Engineer: Let's start with a methionine on the target, a long, oily side chain from a helix that several binder residues share. The target is a bacterial DUF1491 family protein, and the binder is an 80-residue minibinder.
The target's sequence: MTDDRIPTEIWVTAVMRQCMTKGIPVTVAHKGAIAAGTVMVKIFVQGQGCKLLNQSRDENGNLGWMDIFDGSLVEERKADDYIRRTTSRDPDIWVVEVEDKSGANPFEGKVF
The starting binder's sequence: SLKVFPLRQNLKNPKDIEFLTDPGENREELIKAAQKIYKLLDKSKPRQKLIIEIIFDGKIKPAIVFVPLKDGLADISILV

Folding the sequences together gives this model.
Amino acid sequence: MTDDRIPTEIWVTAVMRQCMTKGIPVTVAHKGAIAAGTVMVKIFVQGQGCKLLNQSRDENGNLGWMDIFDGSLVEERKADDYIRRTTSRDPDIWVVEVEDKSGANPFEGKVF
Amino acid sequence: SLKVFPLRQNLKNPKDIEFLTDPGENREELIKAAQKIYKLLDKSKPRQKLIIEIIFDGKIKPAIVFVPLKDGLADISILV
Repeated sequence: MTDDRIPTEIWVTAVMRQCMTKGIPVTVAHKGAIAAGTVMVKIFVQGQGCKLLNQSRDENGNLGWMDIFDGSLVEERKADDYIRRTTSRDPDIWVVEVEDKSGANPFEGKVF
Repeated sequence: SLKVFPLRQNLKNPKDIEFLTDPGENREELIKAAQKIYKLLDKSKPRQKLIIEIIFDGKIKPAIVFVPLKDGLADISILV
């Protein structure tokens, strides 16, 4: 994956198609900017809680994901409250929700 | 090749549909699919999967549908 050439909408729909063909439920919780919006991933781990990953860059500028709750699974309400506050401040971000008991990030890439 | 269409439906007004990506030429067929999905949903379930037939590109096709329900809205993903 790369963020430098393709519109975010195209990237999001490609990942969604990959999830759905594998039987992994995926939806768009918030539509962002078509071309250049960044992505936040909500991972619903049934029976355990939610993980939020925000697209980010490390100290060297390499793309990856920041775990908002530092590896903790949180109640869905807490994750959804964070999403609502974040999208209110920056409506250009996309939020994609997956339901996957593995907790895997469907967008791939390093989690910091 | 399969296509995914994310949309959002207002459960109090099911004709109120927001497309979360460009539906293109499929807009009217997807609106009709959302109406069918609305009739089949169990509104008491916060997350559900449906396997249904919809009209798409003028043909009857199987579709996989995922629907989380939140705050009076359905965030619907249709794979067809």
What surrounds that methionine?

Analyst: It is M20 on the target, and the binder's V4, F66, S77 and L79 all pack on it. Nearby, target residues M16, V28, I24 and P25 extend the oily surface. Another part of the site is charged: target acids E76, D80 and E97 lie near the target's own K42, and binder residues R47 and K70 form salt bridges there. All of this is computed, structures and binding outcomes alike; nothing here has been measured.

Engineer: The first mutant carries F66Y and S77R, on neighboring binder strands. How does it do?

Analyst: Predicted binding is strongly reduced, so the start remains the running best. F66 packs on target M20, I24 and P25, while S77 touches M20 and its side chain hydrogen-bonds to the backbone of V26. The mutant has no reliable modelled pose, so its new contacts can't be read. One possible reason is that arginine is much bulkier than the serine it replaces.

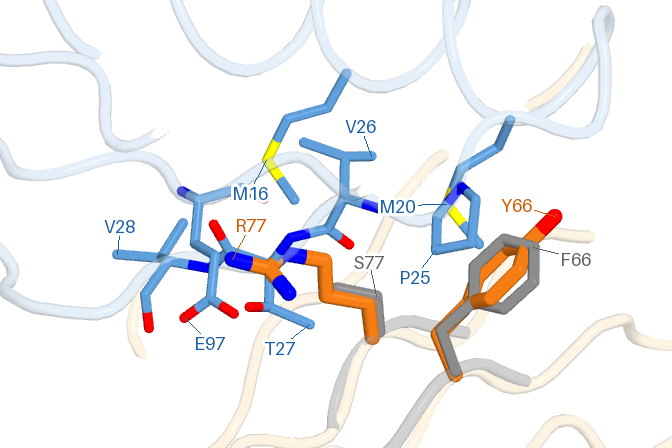
F66Y and S77R laid onto the earlier design's pose, with the old side chains gray, the new ones orange and target residues including M20, P25 and V26 blue. The close-ups each come from a single predicted structure, whose polar contacts are dashed; the text follows the consensus of the predictions, so the two can differ.

Engineer: Next, P6R and R8K, both on the binder's first strand. What happens?

Analyst: These mutations are predicted to destabilize the complex badly, and neither is kept. P6 packs on target M16 and V28, and the side chain of R8 hydrogen-bonds to the backbone of A29. The replacements can't be placed with confidence. A charge at position 6, facing oily M16 and V28, may be part of the trouble.

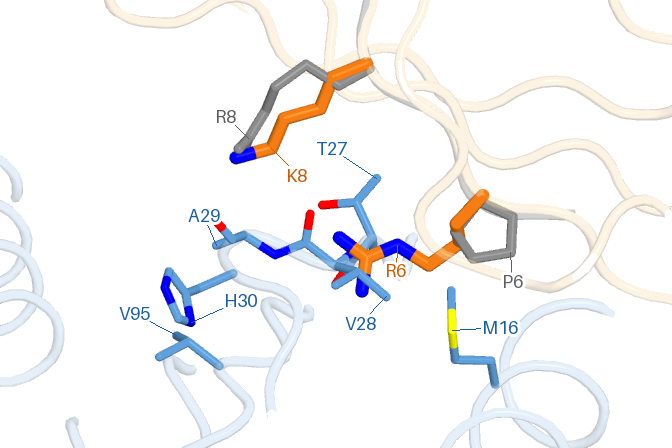
P6R and R8K laid onto the earlier design's pose, near target M16, V28 and A29.

Engineer: Then F66W with K70F, both on strand 4. Does a larger aromatic help?

Analyst: Predicted binding is much weaker with this pair. W66 still packs on target P25 but trades M20 and I24 for V26 and T27. K70 bridges to target E76, D80 and E97, despite K42 close by, whereas F70 makes no lasting contact. Phenylalanine has no charge to offer those acids, which probably matters, though the pair can't be separated. The start stands.

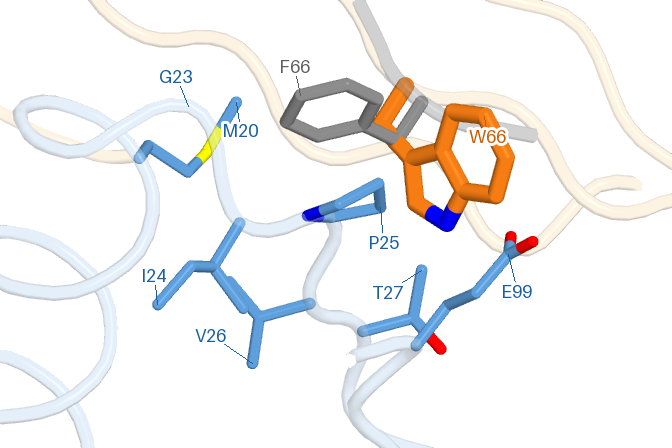
F66W beside target M20, I24, P25, V26 and T27.

Engineer: What about T21D in a loop, R47K on strand 3 and L79N on strand 5?

Analyst: Predicted binding is sharply reduced, and the running best doesn't change. T21 packs on target E9, R47 packs on F44 and bridges to E76 and E97, and L79 rests on M20. None of the new side chains has a dependable position. D21 would put a negative charge near E9, itself negative, which may hurt; how much each mutation contributes is unknown.

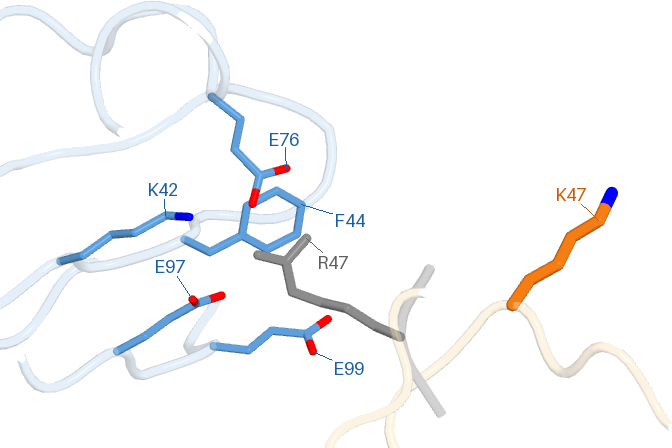
R47K laid onto the earlier design's pose, near target K42, F44, E76 and E97.

Engineer: Now L2M in a loop, with I64F and K70D on strand 4. How does that mutant fare?

Analyst: It is predicted to destabilize the complex severely. L2 only grazes target R17 and T21, and I64 only grazes M20, so K70 has the most to lose. Aspartate there reverses the charge facing acids E76, D80 and E97, a likely source of repulsion. The pose is too uncertain to show what replaces the old contacts, and the start carries on.

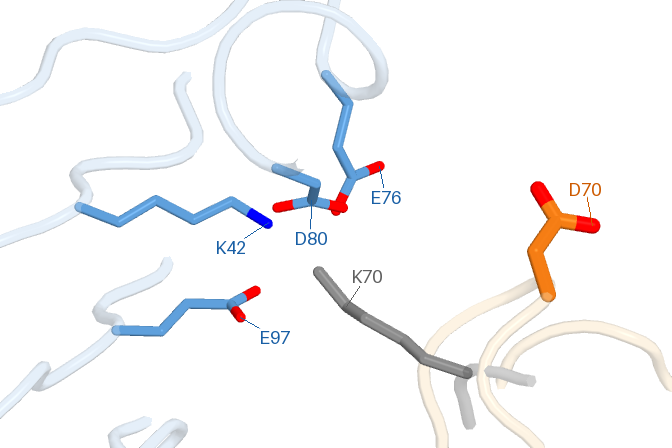
K70D laid onto the earlier design's pose, near target K42, E76, D80 and E97.

Engineer: Three asparagines come next: L2N in the loop, I51N on strand 3 and D75N on strand 5. What is the result?

Analyst: Predicted binding is improved, and all three mutations are carried forward. The backbone of N2 now hydrogen-bonds to target R17. Position 51 has no steady target contact before or after, and position 75 lightly brushes T27, V28 and A29 either way. K70 gains packing on D80 but loses its bridge to E97. These shifts don't clearly explain the gain, nor can it be assigned to one asparagine.

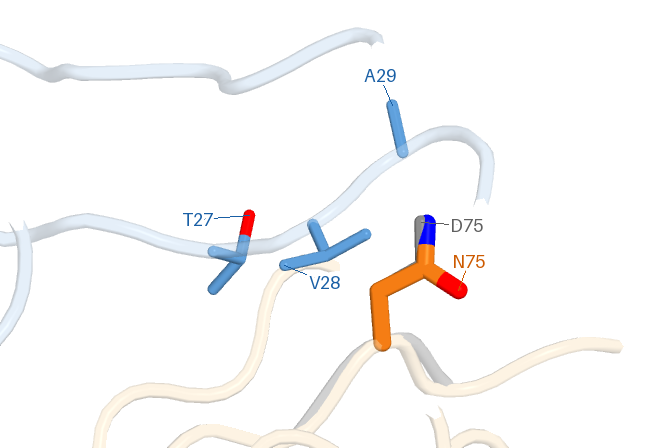
D75N beside target T27, V28 and A29.

Engineer: On that new running best, Q9M on strand 1 and P68R on strand 4. What do they do?

Analyst: Predicted binding is much stronger, so both mutations stay. Position 9 has no steady target contact in either version. P68 packs only on target T27; R68 keeps that contact, packs on E97 and forms salt bridges with E76 and E97, though it also lies near K42. K70 gives up its bridge to E76 and holds D80, while N75 now packs on T27. A positive charge among acids plausibly helps, but Q9M arrives alongside it.

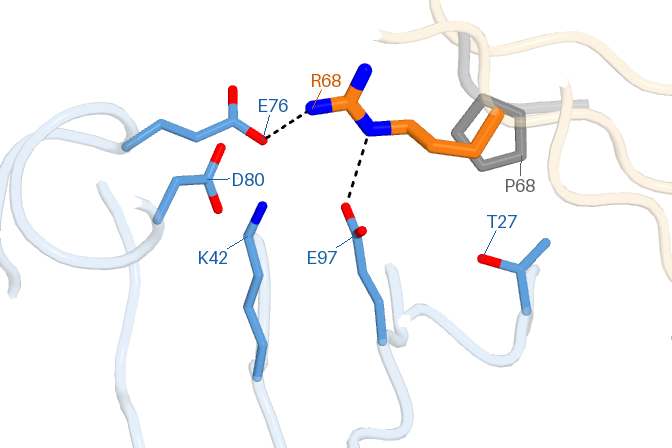
P68R beside target T27, K42, E76 and E97.

Engineer: With R68 in place, D22V in a loop, R68Y and N75M go in together. Better or worse?

Analyst: Far worse, by prediction, and the running best keeps its residues. Y68 hydrogen-bonds to target E76 and packs on E97, but both salt bridges and the T27 contact are gone. V22 brushes E9 just as D22 does, and M75 packs on T27 as N75 does. Tyrosine's lack of positive charge is a reasonable suspect, though not an isolated one.

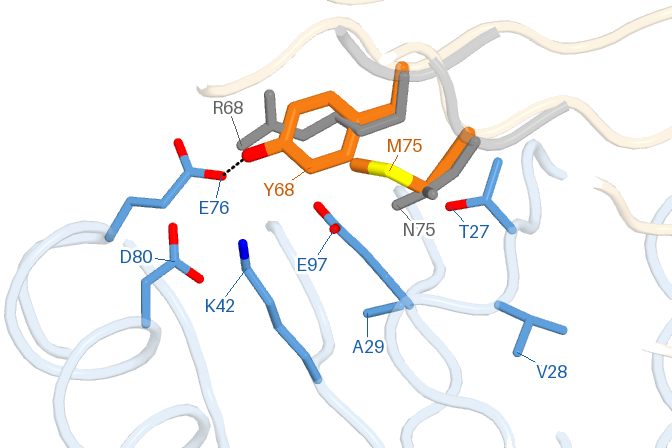
R68Y and N75M beside target T27, E76 and E97.

Engineer: What about F19Y on strand 2 with F66L and N75Q?

Analyst: This mutant is predicted to bind much more weakly, so it is dropped. Y19 still only skims target K31. L66 keeps M20 and P25 and swaps I24 for V26. Q75 even gains a hydrogen bond to T27 and packing on A29. Elsewhere, R68 no longer packs on T27 or E97, and L79 loses T21. Leucine lacks phenylalanine's aromatic ring, which may matter, but the contacts alone don't account for so large a drop.

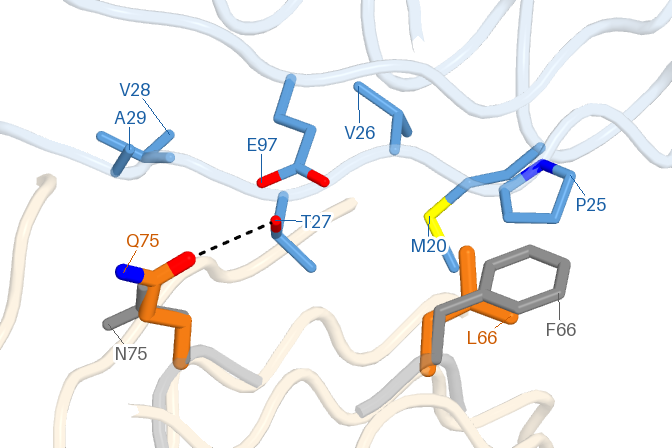
F66L and N75Q beside target M20, P25, V26, T27 and A29.

Engineer: P6E, D22I and F66R are next. Does the site accept them?

Analyst: Not in the predictions, where binding is drastically reduced. In the running best, P6 packs on target M16 and V28, F66 on M20, I24 and P25, and D22 only skims E9. The model can't settle on a pose for the mutant. Two charged side chains now face oily surface, a probable handicap, and none of the three mutations is kept.

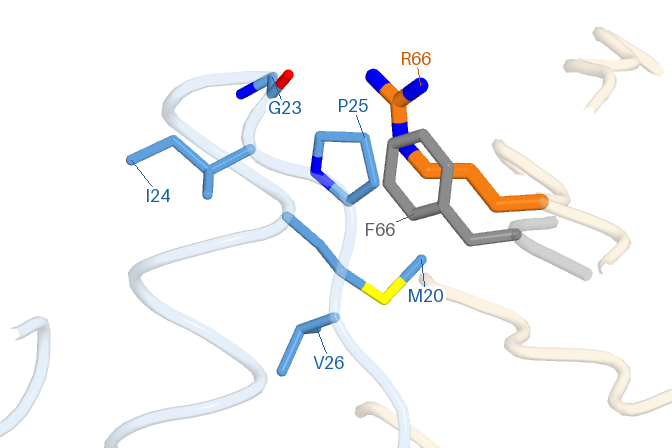
F66R beside target M20, I24, P25 and V26.

Engineer: Now N2R, V4I and L79V. Two of those are modest changes of shape.

Analyst: Even so, predicted binding is greatly reduced, and the running best holds. R2 makes a backbone hydrogen bond to target R17 and packs on M20. I4 keeps M16 and R17 but loses M20, and V79 keeps M20 but loses T21. F66 also loses M20 and I24, and R68 loses T27, while N75 gains V28. Valine is smaller than leucine and may fill the space at position 79 less well.

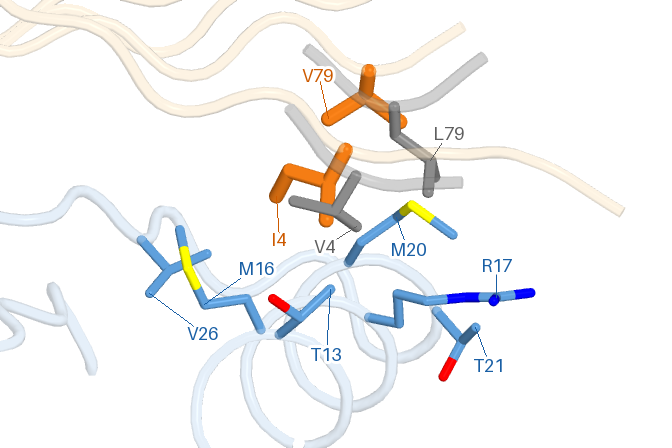
V4I and L79V beside target M16, R17, M20 and T21.

Engineer: F66Y again, this time with I78R and L79H on strand 5. What changes?

Analyst: The mutant is predicted to destabilize the complex heavily, and it goes no further. Y66 holds the same target residues as F66: M20, I24 and P25. R78 grazes M20 as I78 does, H79 keeps M20 but loses T21, and N75 lets go of T27. Those few losses don't explain the size of the drop, and no mutation can be singled out.

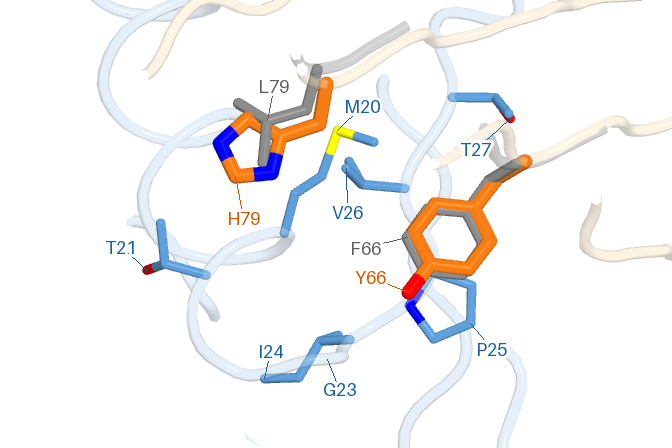
F66Y and L79H beside target M20, T21, I24 and P25.

Engineer: K15S, in a loop, and N75D, which restores the starting residue at 75. Any effect?

Analyst: Predicted binding is essentially unchanged, so the running best keeps K15 and N75. Position 15 has no steady target contact with either residue, and D75 packs on target T27 just as N75 does. R68 does lose its packing on T27, with no visible cost. Asparagine and aspartate are close in size, which may be why the swap is tolerated.

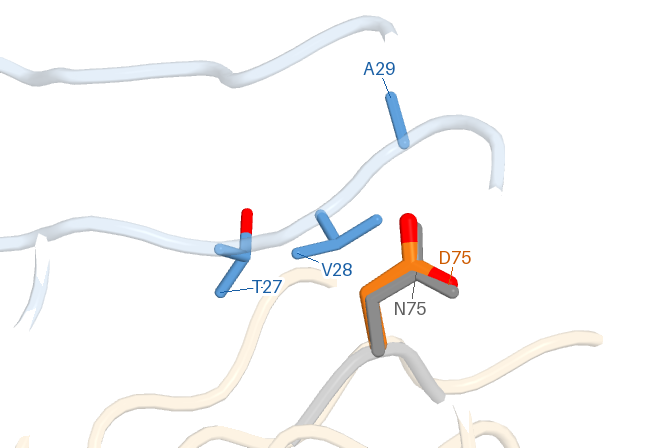
N75D beside target T27, V28 and A29.

Engineer: V4F on strand 1, T21V in the loop and K70S on strand 4. Where does that land?

Analyst: Predicted binding is reduced, and the mutations are left out. F4 keeps target M16, R17 and M20 and adds T13. V21 still packs on E9 and T13. K70, however, packs on D80 and bridges to it, while S70 has no steady contact. P6 also loses M16, and N75 gains V28. Losing the positive charge beside D80 is the likeliest cost, though that remains an inference.

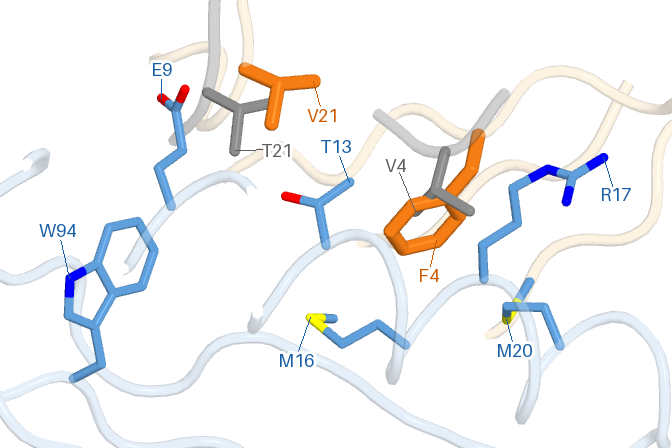
V4F and T21V beside target E9, T13, M16, R17 and M20.

Engineer: What if R47A, R68H and S77R come together?

Analyst: Predicted binding collapses, and the running best is untouched. R47 and R68 both bridge to target E76 and E97, with R47 also packing on F44. S77 packs on M20 and hydrogen-bonds through its side chain to the backbone of V26. No believable pose emerges for the mutant. Alanine at 47 cannot bridge to an acid, which may contribute alongside the other two mutations.

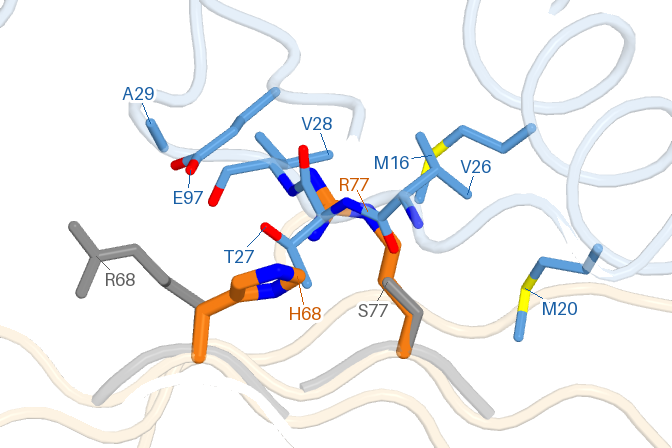
R68H and S77R laid onto the earlier design's pose, near target M20, V26, T27 and E97.

Engineer: F66E and L79I. How does that pair behave?

Analyst: It is predicted to bind far more weakly, so F66 and L79 remain. E66 keeps only target P25, losing M20 and I24. I79 still packs on M20 but not on T21, and V4 loses M20 as well. A charged glutamate is a poor match for an oily methionine, which may explain part of the fall.

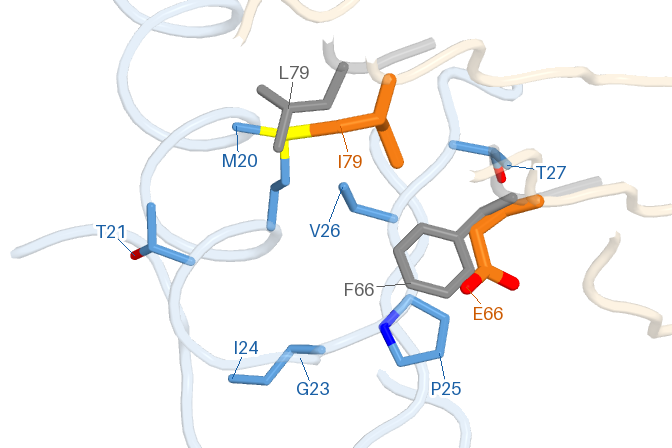
F66E and L79I beside target M20, T21, I24 and P25.

Engineer: And V4N with K70A?

Analyst: Predicted binding is weaker, and neither mutation is adopted. V4 packs on target M16, R17 and M20; N4 keeps only R17. A70 makes no steady contact, so the packing and salt bridge with D80 vanish, and R68 loses T27. Polar asparagine probably suits the two methionines less than valine does, but K70A may be just as responsible.

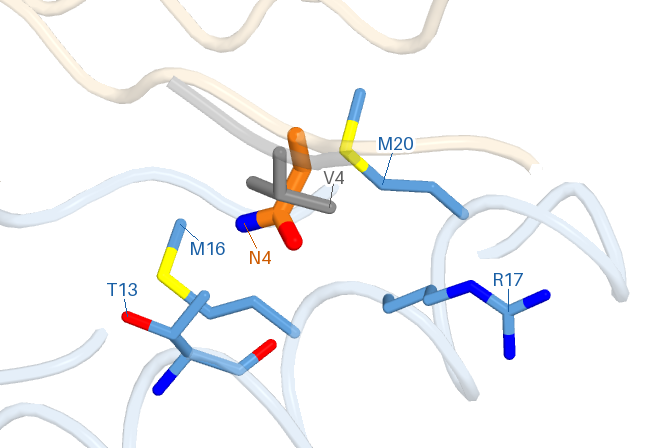
V4N beside target M16, R17 and M20.

Engineer: So which design finishes as the best?

Analyst: The one carrying L2N, I51N, D75N, Q9M and P68R. Its predicted binding is far stronger than the start's, with a confidently modelled interface.
The final binder's sequence: SNKVFPLRMNLKNPKDIEFLTDPGENREELIKAAQKIYKLLDKSKPRQKLNIEIIFDGKIKPAIVFVRLKDGLANISILV

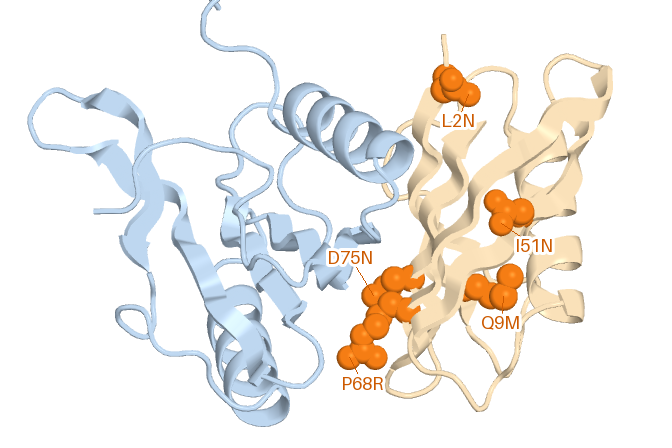
The whole final complex, with the target pale blue, the binder pale orange and the side chains that differ from the start shown as orange spheres.

Engineer: What does this target want from a binder?

Analyst: The predictions favor an oily patch beside a positively charged one. Around target M16, M20, I24, P25 and V28, they favor keeping V4, P6, F66 and L79. At 66, tyrosine, tryptophan, leucine, arginine and glutamate all appear in much weaker mutants, and at 79 so do asparagine, valine, histidine and isoleucine. Each has company, so the exact fault stays open. S77 is worth keeping small and able to hydrogen-bond to the backbone of V26; arginine appears there twice, both times in a failing combination.

Facing target E76, D80 and E97, the predictions favor positive side chains: R47, R68 and K70. Every replacement tried at 70, whether phenylalanine, aspartate, serine or alanine, lacks that charge and comes with weaker predicted binding. R68 arrives with a large gain, though Q9M shares the credit. The nearby target K42 doesn't seem to rule these charges out.

Position 75 looks more forgiving between asparagine and aspartate. What to avoid, then, is charge against the methionines, and neutral or negative side chains facing the acids. Because nearly every mutant combines mutations, single changes at 66, 68 and 79 would teach the most next.